# Side chains at the interface of a minibinder and a phage tail assembly protein

A helical phenylalanine offers its aromatic ring to binders at this site on a phage tail assembly protein from Alphaproteobacteria. The site also includes a valine-bearing helix and the loop that follows it.

Target sequence: MFAVDKNPTFTHVVKVKVPVNGGYEDQTIKTTFNVIPVEEAVKFDLTEGQDTTAFLKRAVAHMDDLVDVEKNPLPYNDDLRDQLIALPYVRSALARSYFASVSGAFAGN

Starting minibinder: ELSEEERAVLRFARKTGSPKLERLARAYVEVAQLEEEIGGPVPVDENDELAALFALAVFRQWERQQ

Predicted structure:
Amino acid sequence: MFAVDKNPTFTHVVKVKVPVNGGYEDQTIKTTFNVIPVEEAVKFDLTEGQDTTAFLKRAVAHMDDLVDVEKNPLPYNDDLRDQLIALPYVRSALARSYFASVSGAFAGN
Amino acid sequence: ELSEEERAVLRFARKTGSPKLERLARAYVEVAQLEEEIGGPVPVDENDELAALFALAVFRQWERQQ
């Protein structure tokens, strides 16, 4: 038996190097990604910043374990996702995590 | 000279008929060849680096589905 999922997803803990006073702090975002079919993925042009934003909005299904600066839980919503995607260090980390996952790079270990 | 993977990525991009993906695949090949030539990472604009990685990721995703 094979379970057909019309909208397959996967979850990965994305490591982010957050700039802080005196250096960087490693933080994580538990991110659930939508698997984008190849025929849809070919329509994005990531040399264009707005396409990268659109790609990430399409790729991110959910984020978990988010907190504010006082460590209070923040529930996921699309506005919060969009704010995080606008941060260069988050944006880059999310994209790289997605690429590695769908290319099979993580599967090797 | 292009590697087997670099040739395969370019063939894949042309097959899709997507000018956007073909541009990304060329960027991937150019960066890969330069990194091989100098023996280390090439400083590129972050958008161009992500675009190259994206082209490679889409190709590898497609390849696994064949």

Helix 3 of the 66-residue binder covers that phenylalanine, target F99, while helices 1 and 2 meet the stretch around target V38, V42 and D45. All structures and changes in binding described here are computed, not measured. Each variant is made from the best design so far and compared with it.

## 1. E49D

E49D is predicted to diminish binding greatly. Binder E49, in helix 3, forms a salt bridge with target R96, and the variant has no reliable bound model. Aspartate keeps the charge but is shorter and less suited to a helix, which may be the cost.

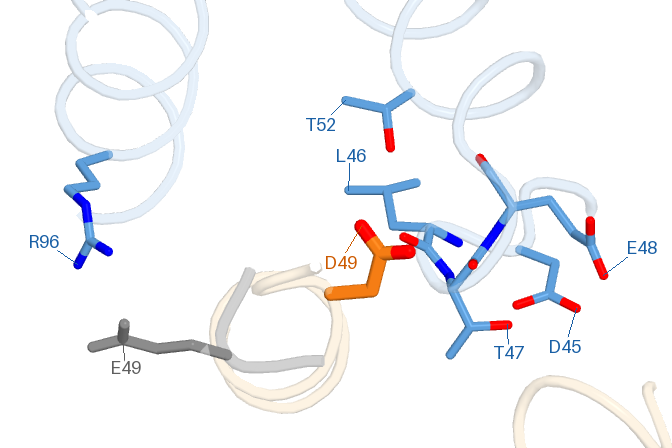
E49D laid onto the earlier design's pose, with the old side chain gray, the new one orange, and target D45, L46, T47 and R96 blue. The close-ups each come from a single predicted structure, whose polar contacts are dashed; only those that persist from model to model count as bonds in the text.

## 2. F12I

With F12I, predicted affinity decreases sharply. Binder F12, in helix 1, rests against target V38, and the variant cannot be placed with confidence. Isoleucine is also hydrophobic, but its shorter, branched shape may be a poor replacement for a flat ring.

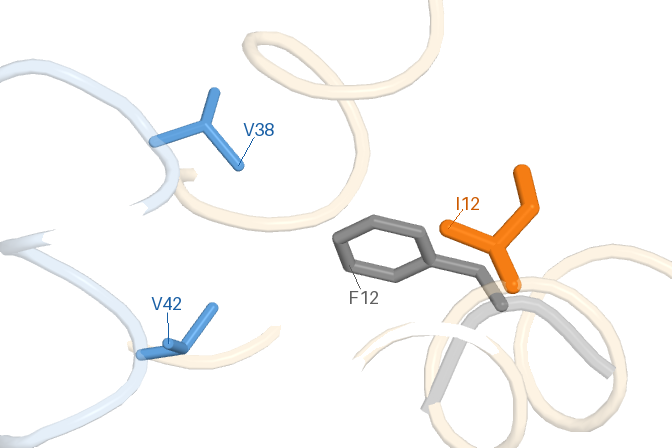
F12I laid onto the earlier design's pose, with target V38 and V42.

## 3. L21V

L21V is expected to hurt considerably. Binder L21 reaches from helix 2 to target V42. The variant's binding mode is uncertain, but valine, one carbon smaller, plausibly falls short of that partner.

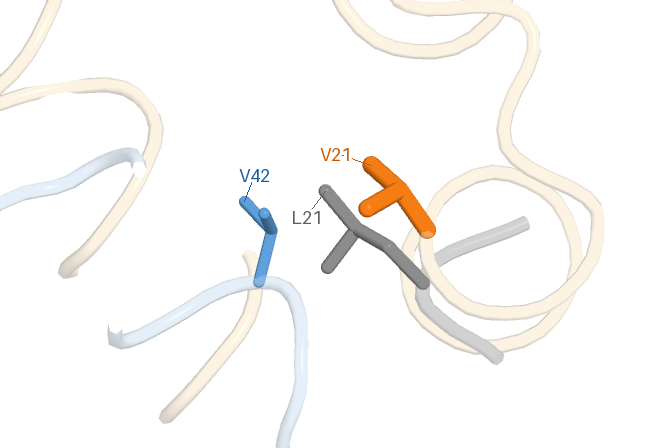
L21V beside target V42.

## 4. A51V

The A51V variant is far inferior by the score. The methyl group of binder A51, in helix 3, sits against target loop residues L46 and T47. No dependable complex emerges with valine, whose extra bulk may crowd the loop.

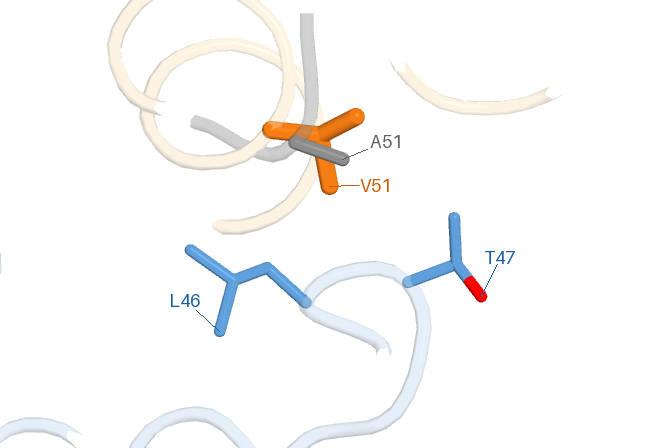
A51V with target L46 and T47.

## 5. R60Y

Predicted affinity decreases steeply with R60Y. Binder R60, in helix 3, lies against target S103. A rigid ring may fit there less readily than a flexible arginine, though the variant's model is too uncertain to show it.

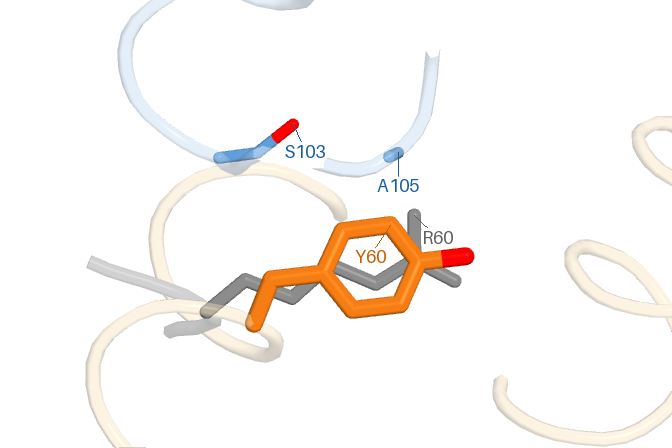
R60Y near target S103 and A105.

## 6. E1G and E49R

Together, E1G and E49R are predicted to boost binding, and both are carried forward. Binder position 1 has no stable target contact before or after. At position 49, the salt bridge to target R96 gives way to a glancing contact. Elsewhere, binder K20 gains a hydrogen bond to the backbone of target K43, binder E46 settles against target S92, and binder L53 replaces L50 against target R96.

Putting two positive charges close together is no obvious advantage, so the surrounding adjustments may supply the benefit. Neither substitution can be credited alone, but the result suggests that a lost salt bridge would not by itself explain E49D.

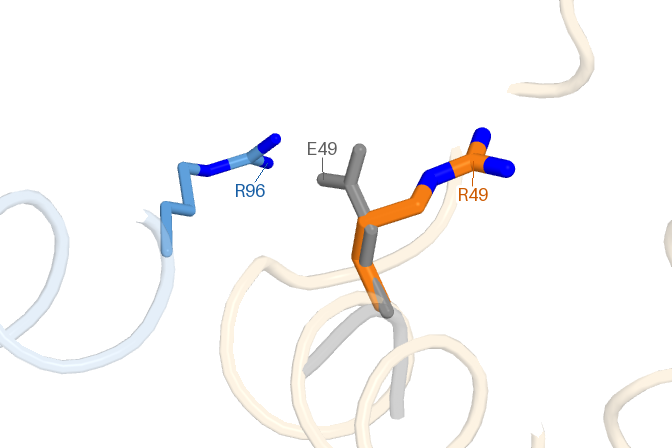
E49R beside target R96.

## 7. R23Y and A51V

Combining R23Y with A51V is expected to hurt badly. In the best design so far, binder R23 in helix 2 forms a salt bridge with target D45, while binder A51 meets target L46 and T47. The variant has no trustworthy pose. Tyrosine cannot supply the charge, but A51V was already very costly alone, so the effect of R23Y is unresolved.

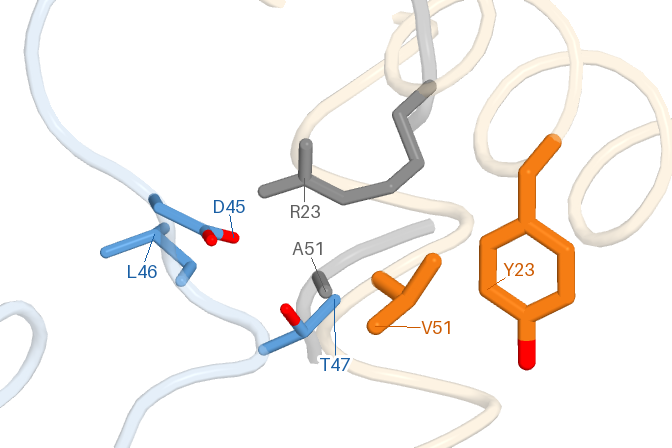
R23Y and A51V with target D45, L46 and T47.

## 8. L21M

Predicted affinity increases with L21M, which is kept. Methionine contacts target V42 just as leucine did, and binder T16 regains its starting contact with the same valine. Read alongside L21V, this suggests that reach matters here, and that a long, flexible side chain helps the binder close around target V42.

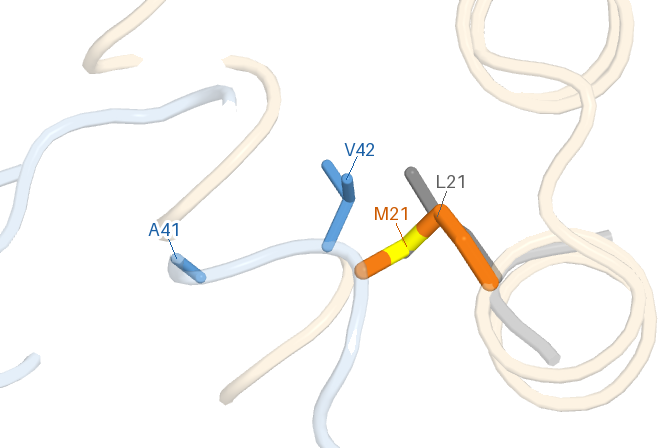
L21M with target A41 and V42.

## 9. Q61V

Q61V is inferior by the score. Binder Q61, in helix 3, hydrogen bonds to the backbone of target I36 and touches target V38 and V102. Valine keeps the nonpolar contacts but loses the hydrogen bond, a likely source of the penalty. Binder L50 also loses contact with target S92.

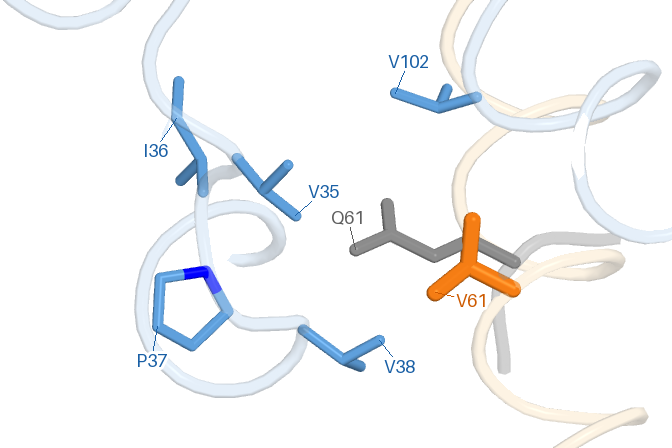
Q61V among target I36, V38 and V102.

## 10. F54Q and E63L

The pair F54Q and E63L is predicted to diminish binding severely. Binder F54, in helix 3, nestles among target A41, F44, L46, F55 and F99, whereas binder E63, farther along the helix, has no lasting target contact. The variant cannot be positioned reliably. A polar glutamine in that hydrophobic pocket is the likelier cause, although the two effects are not separated.

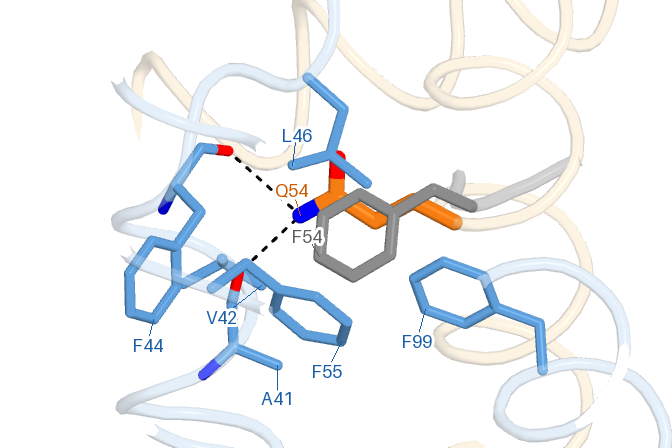
F54Q among target A41, F44, L46, F55 and F99.

## 11. F54Y

F54Y brings a large decrease in predicted affinity. Tyrosine retains the ring that fills the target pocket around F44, F55 and F99, yet gives no convincing complex. The pocket may lack either room or a hydrogen-bonding partner for the added hydroxyl.

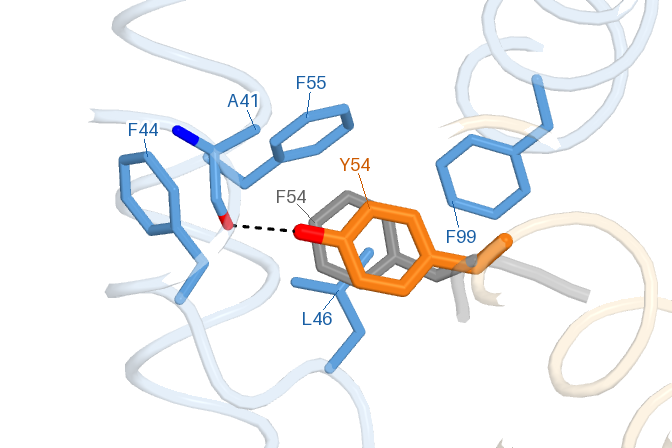
F54Y with target A41, F44, L46, F55 and F99.

## 12. R64P

R64P is expected to hurt greatly. Binder R64, near the end of helix 3, hydrogen bonds to the backbone of target V102. The variant's placement is uncertain, but proline cannot donate that bond and may also distort the last turn of the helix.

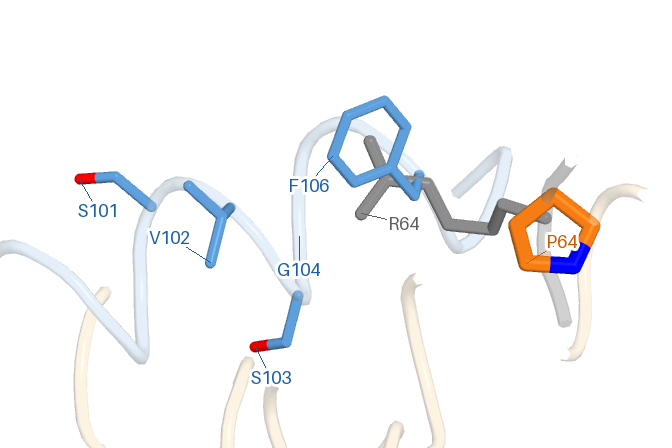
R64P near target V102, S103 and G104.

## 13. Q61I

By the score, Q61I is far inferior. Like valine, isoleucine still touches target V38 and V102 but gives up the hydrogen bond to target I36, and binder L50 again parts from target S92. Both results point to a need for glutamine's amide. The contacts do not explain why isoleucine costs more.

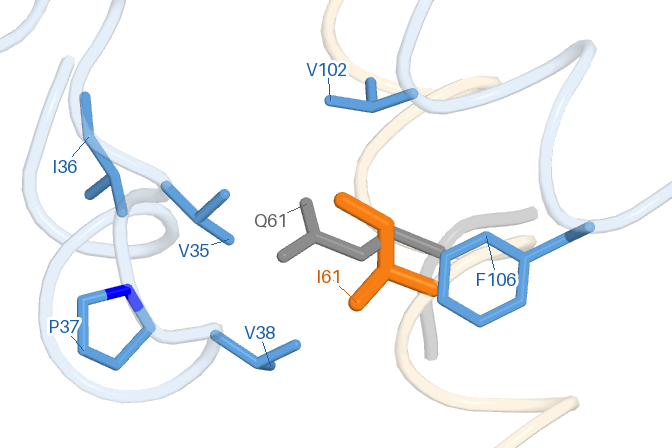
Q61I among target I36, V38 and V102.

## 14. R23F and A51S

With R23F and A51S, predicted affinity decreases markedly. Phenylalanine removes the charge that binder R23 pairs with target D45, and serine adds a hydroxyl where binder A51 meets target L46 and T47. Either could be responsible, and there is no reliable structure to distinguish them.

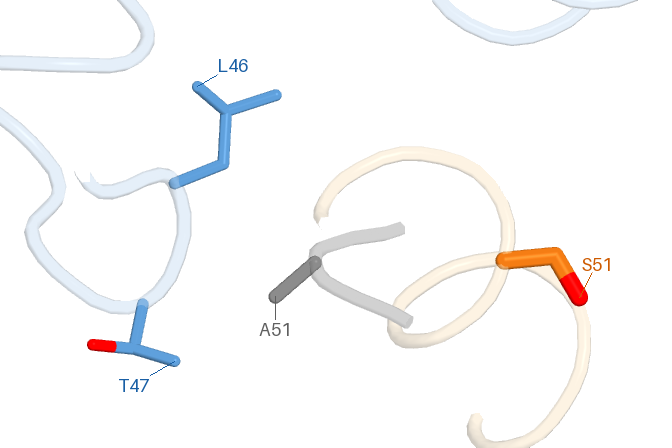
A51S laid onto the earlier design's pose, with target L46 and T47.

## 15. L24N

L24N is predicted to boost binding strongly and joins the best design so far. Binder L24, in helix 2, simply leans on target D45, whereas asparagine hydrogen bonds to the backbone of target F44 and L46. Loops often leave backbone groups available, so a small amide probably suits this one better than a hydrocarbon does.

Nearby, binder K20, R23 and N47 gain packing against target K43, D45 and T47, respectively. In exchange, binder K20 loses its hydrogen bond to target K43, and binder E46 and L50 lose their packing against target S92.

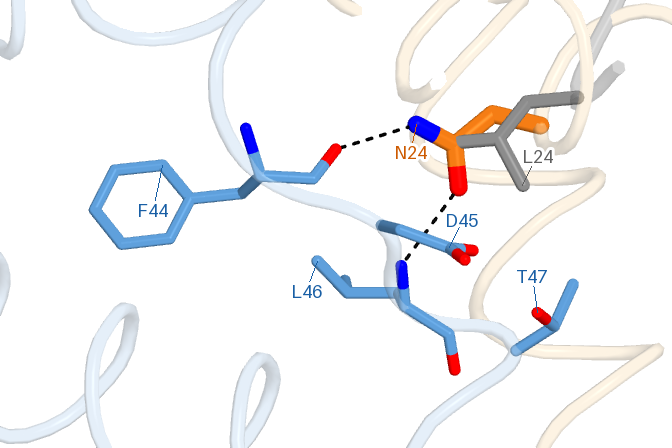
L24N with target F44, D45, L46 and T47.

## 16. L53M

L53M leaves predicted affinity essentially unchanged and is not kept. In binder helix 3, either side chain lies against target R96 and F99, so these similarly sized hydrophobic residues appear to do the same job.

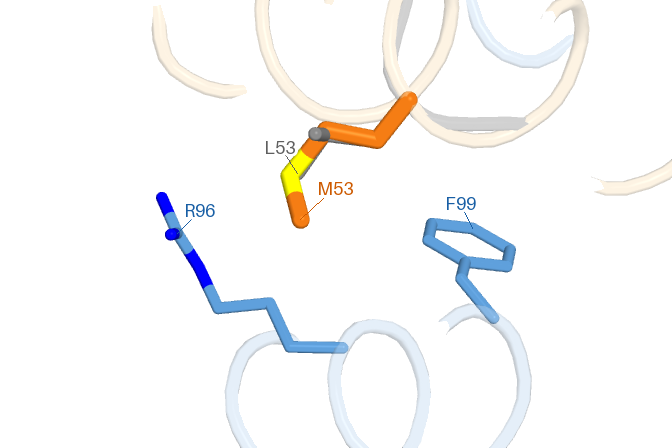
L53M beside target R96 and F99.

## What the target wants from a binder

The best design overall carries E1G, L21M, L24N and E49R. It is far superior to the start by the score, and its interface is modelled with confidence.

Final sequence: GLSEEERAVLRFARKTGSPKMERNARAYVEVAQLEEEIGGPVPVDENDRLAALFALAVFRQWERQQ

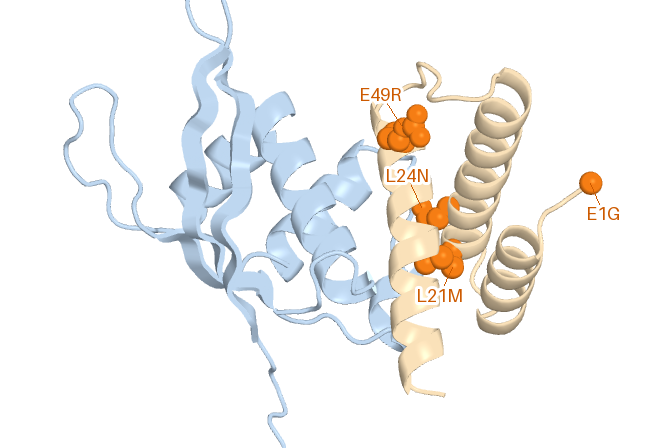
The final complex, with the target pale blue, the binder pale orange, and side chains that differ from the start as orange spheres.

The predictions favor a hydrophobic core on binder helix 3: phenylalanine at 54 in the target's aromatic pocket, a small alanine at 51 against the loop, and leucine or methionine at 53 over target F99. Target V38 is well served by phenylalanine at binder position 12, and target V42 by a long methionine at 21.

Around that core, they favor side chains that hydrogen bond to the target backbone, especially binder N24 and Q61. Arginine is preferred to the alternatives tried at binder positions 60 and 64. It also appears suitable at 23 and 49, though that evidence comes only from paired substitutions.

In the binder, the predictions argue against beta-branched replacements at 12, 21, 51 and 61, polar groups at 54, aspartate at 49, tyrosine at 60 and proline at 64.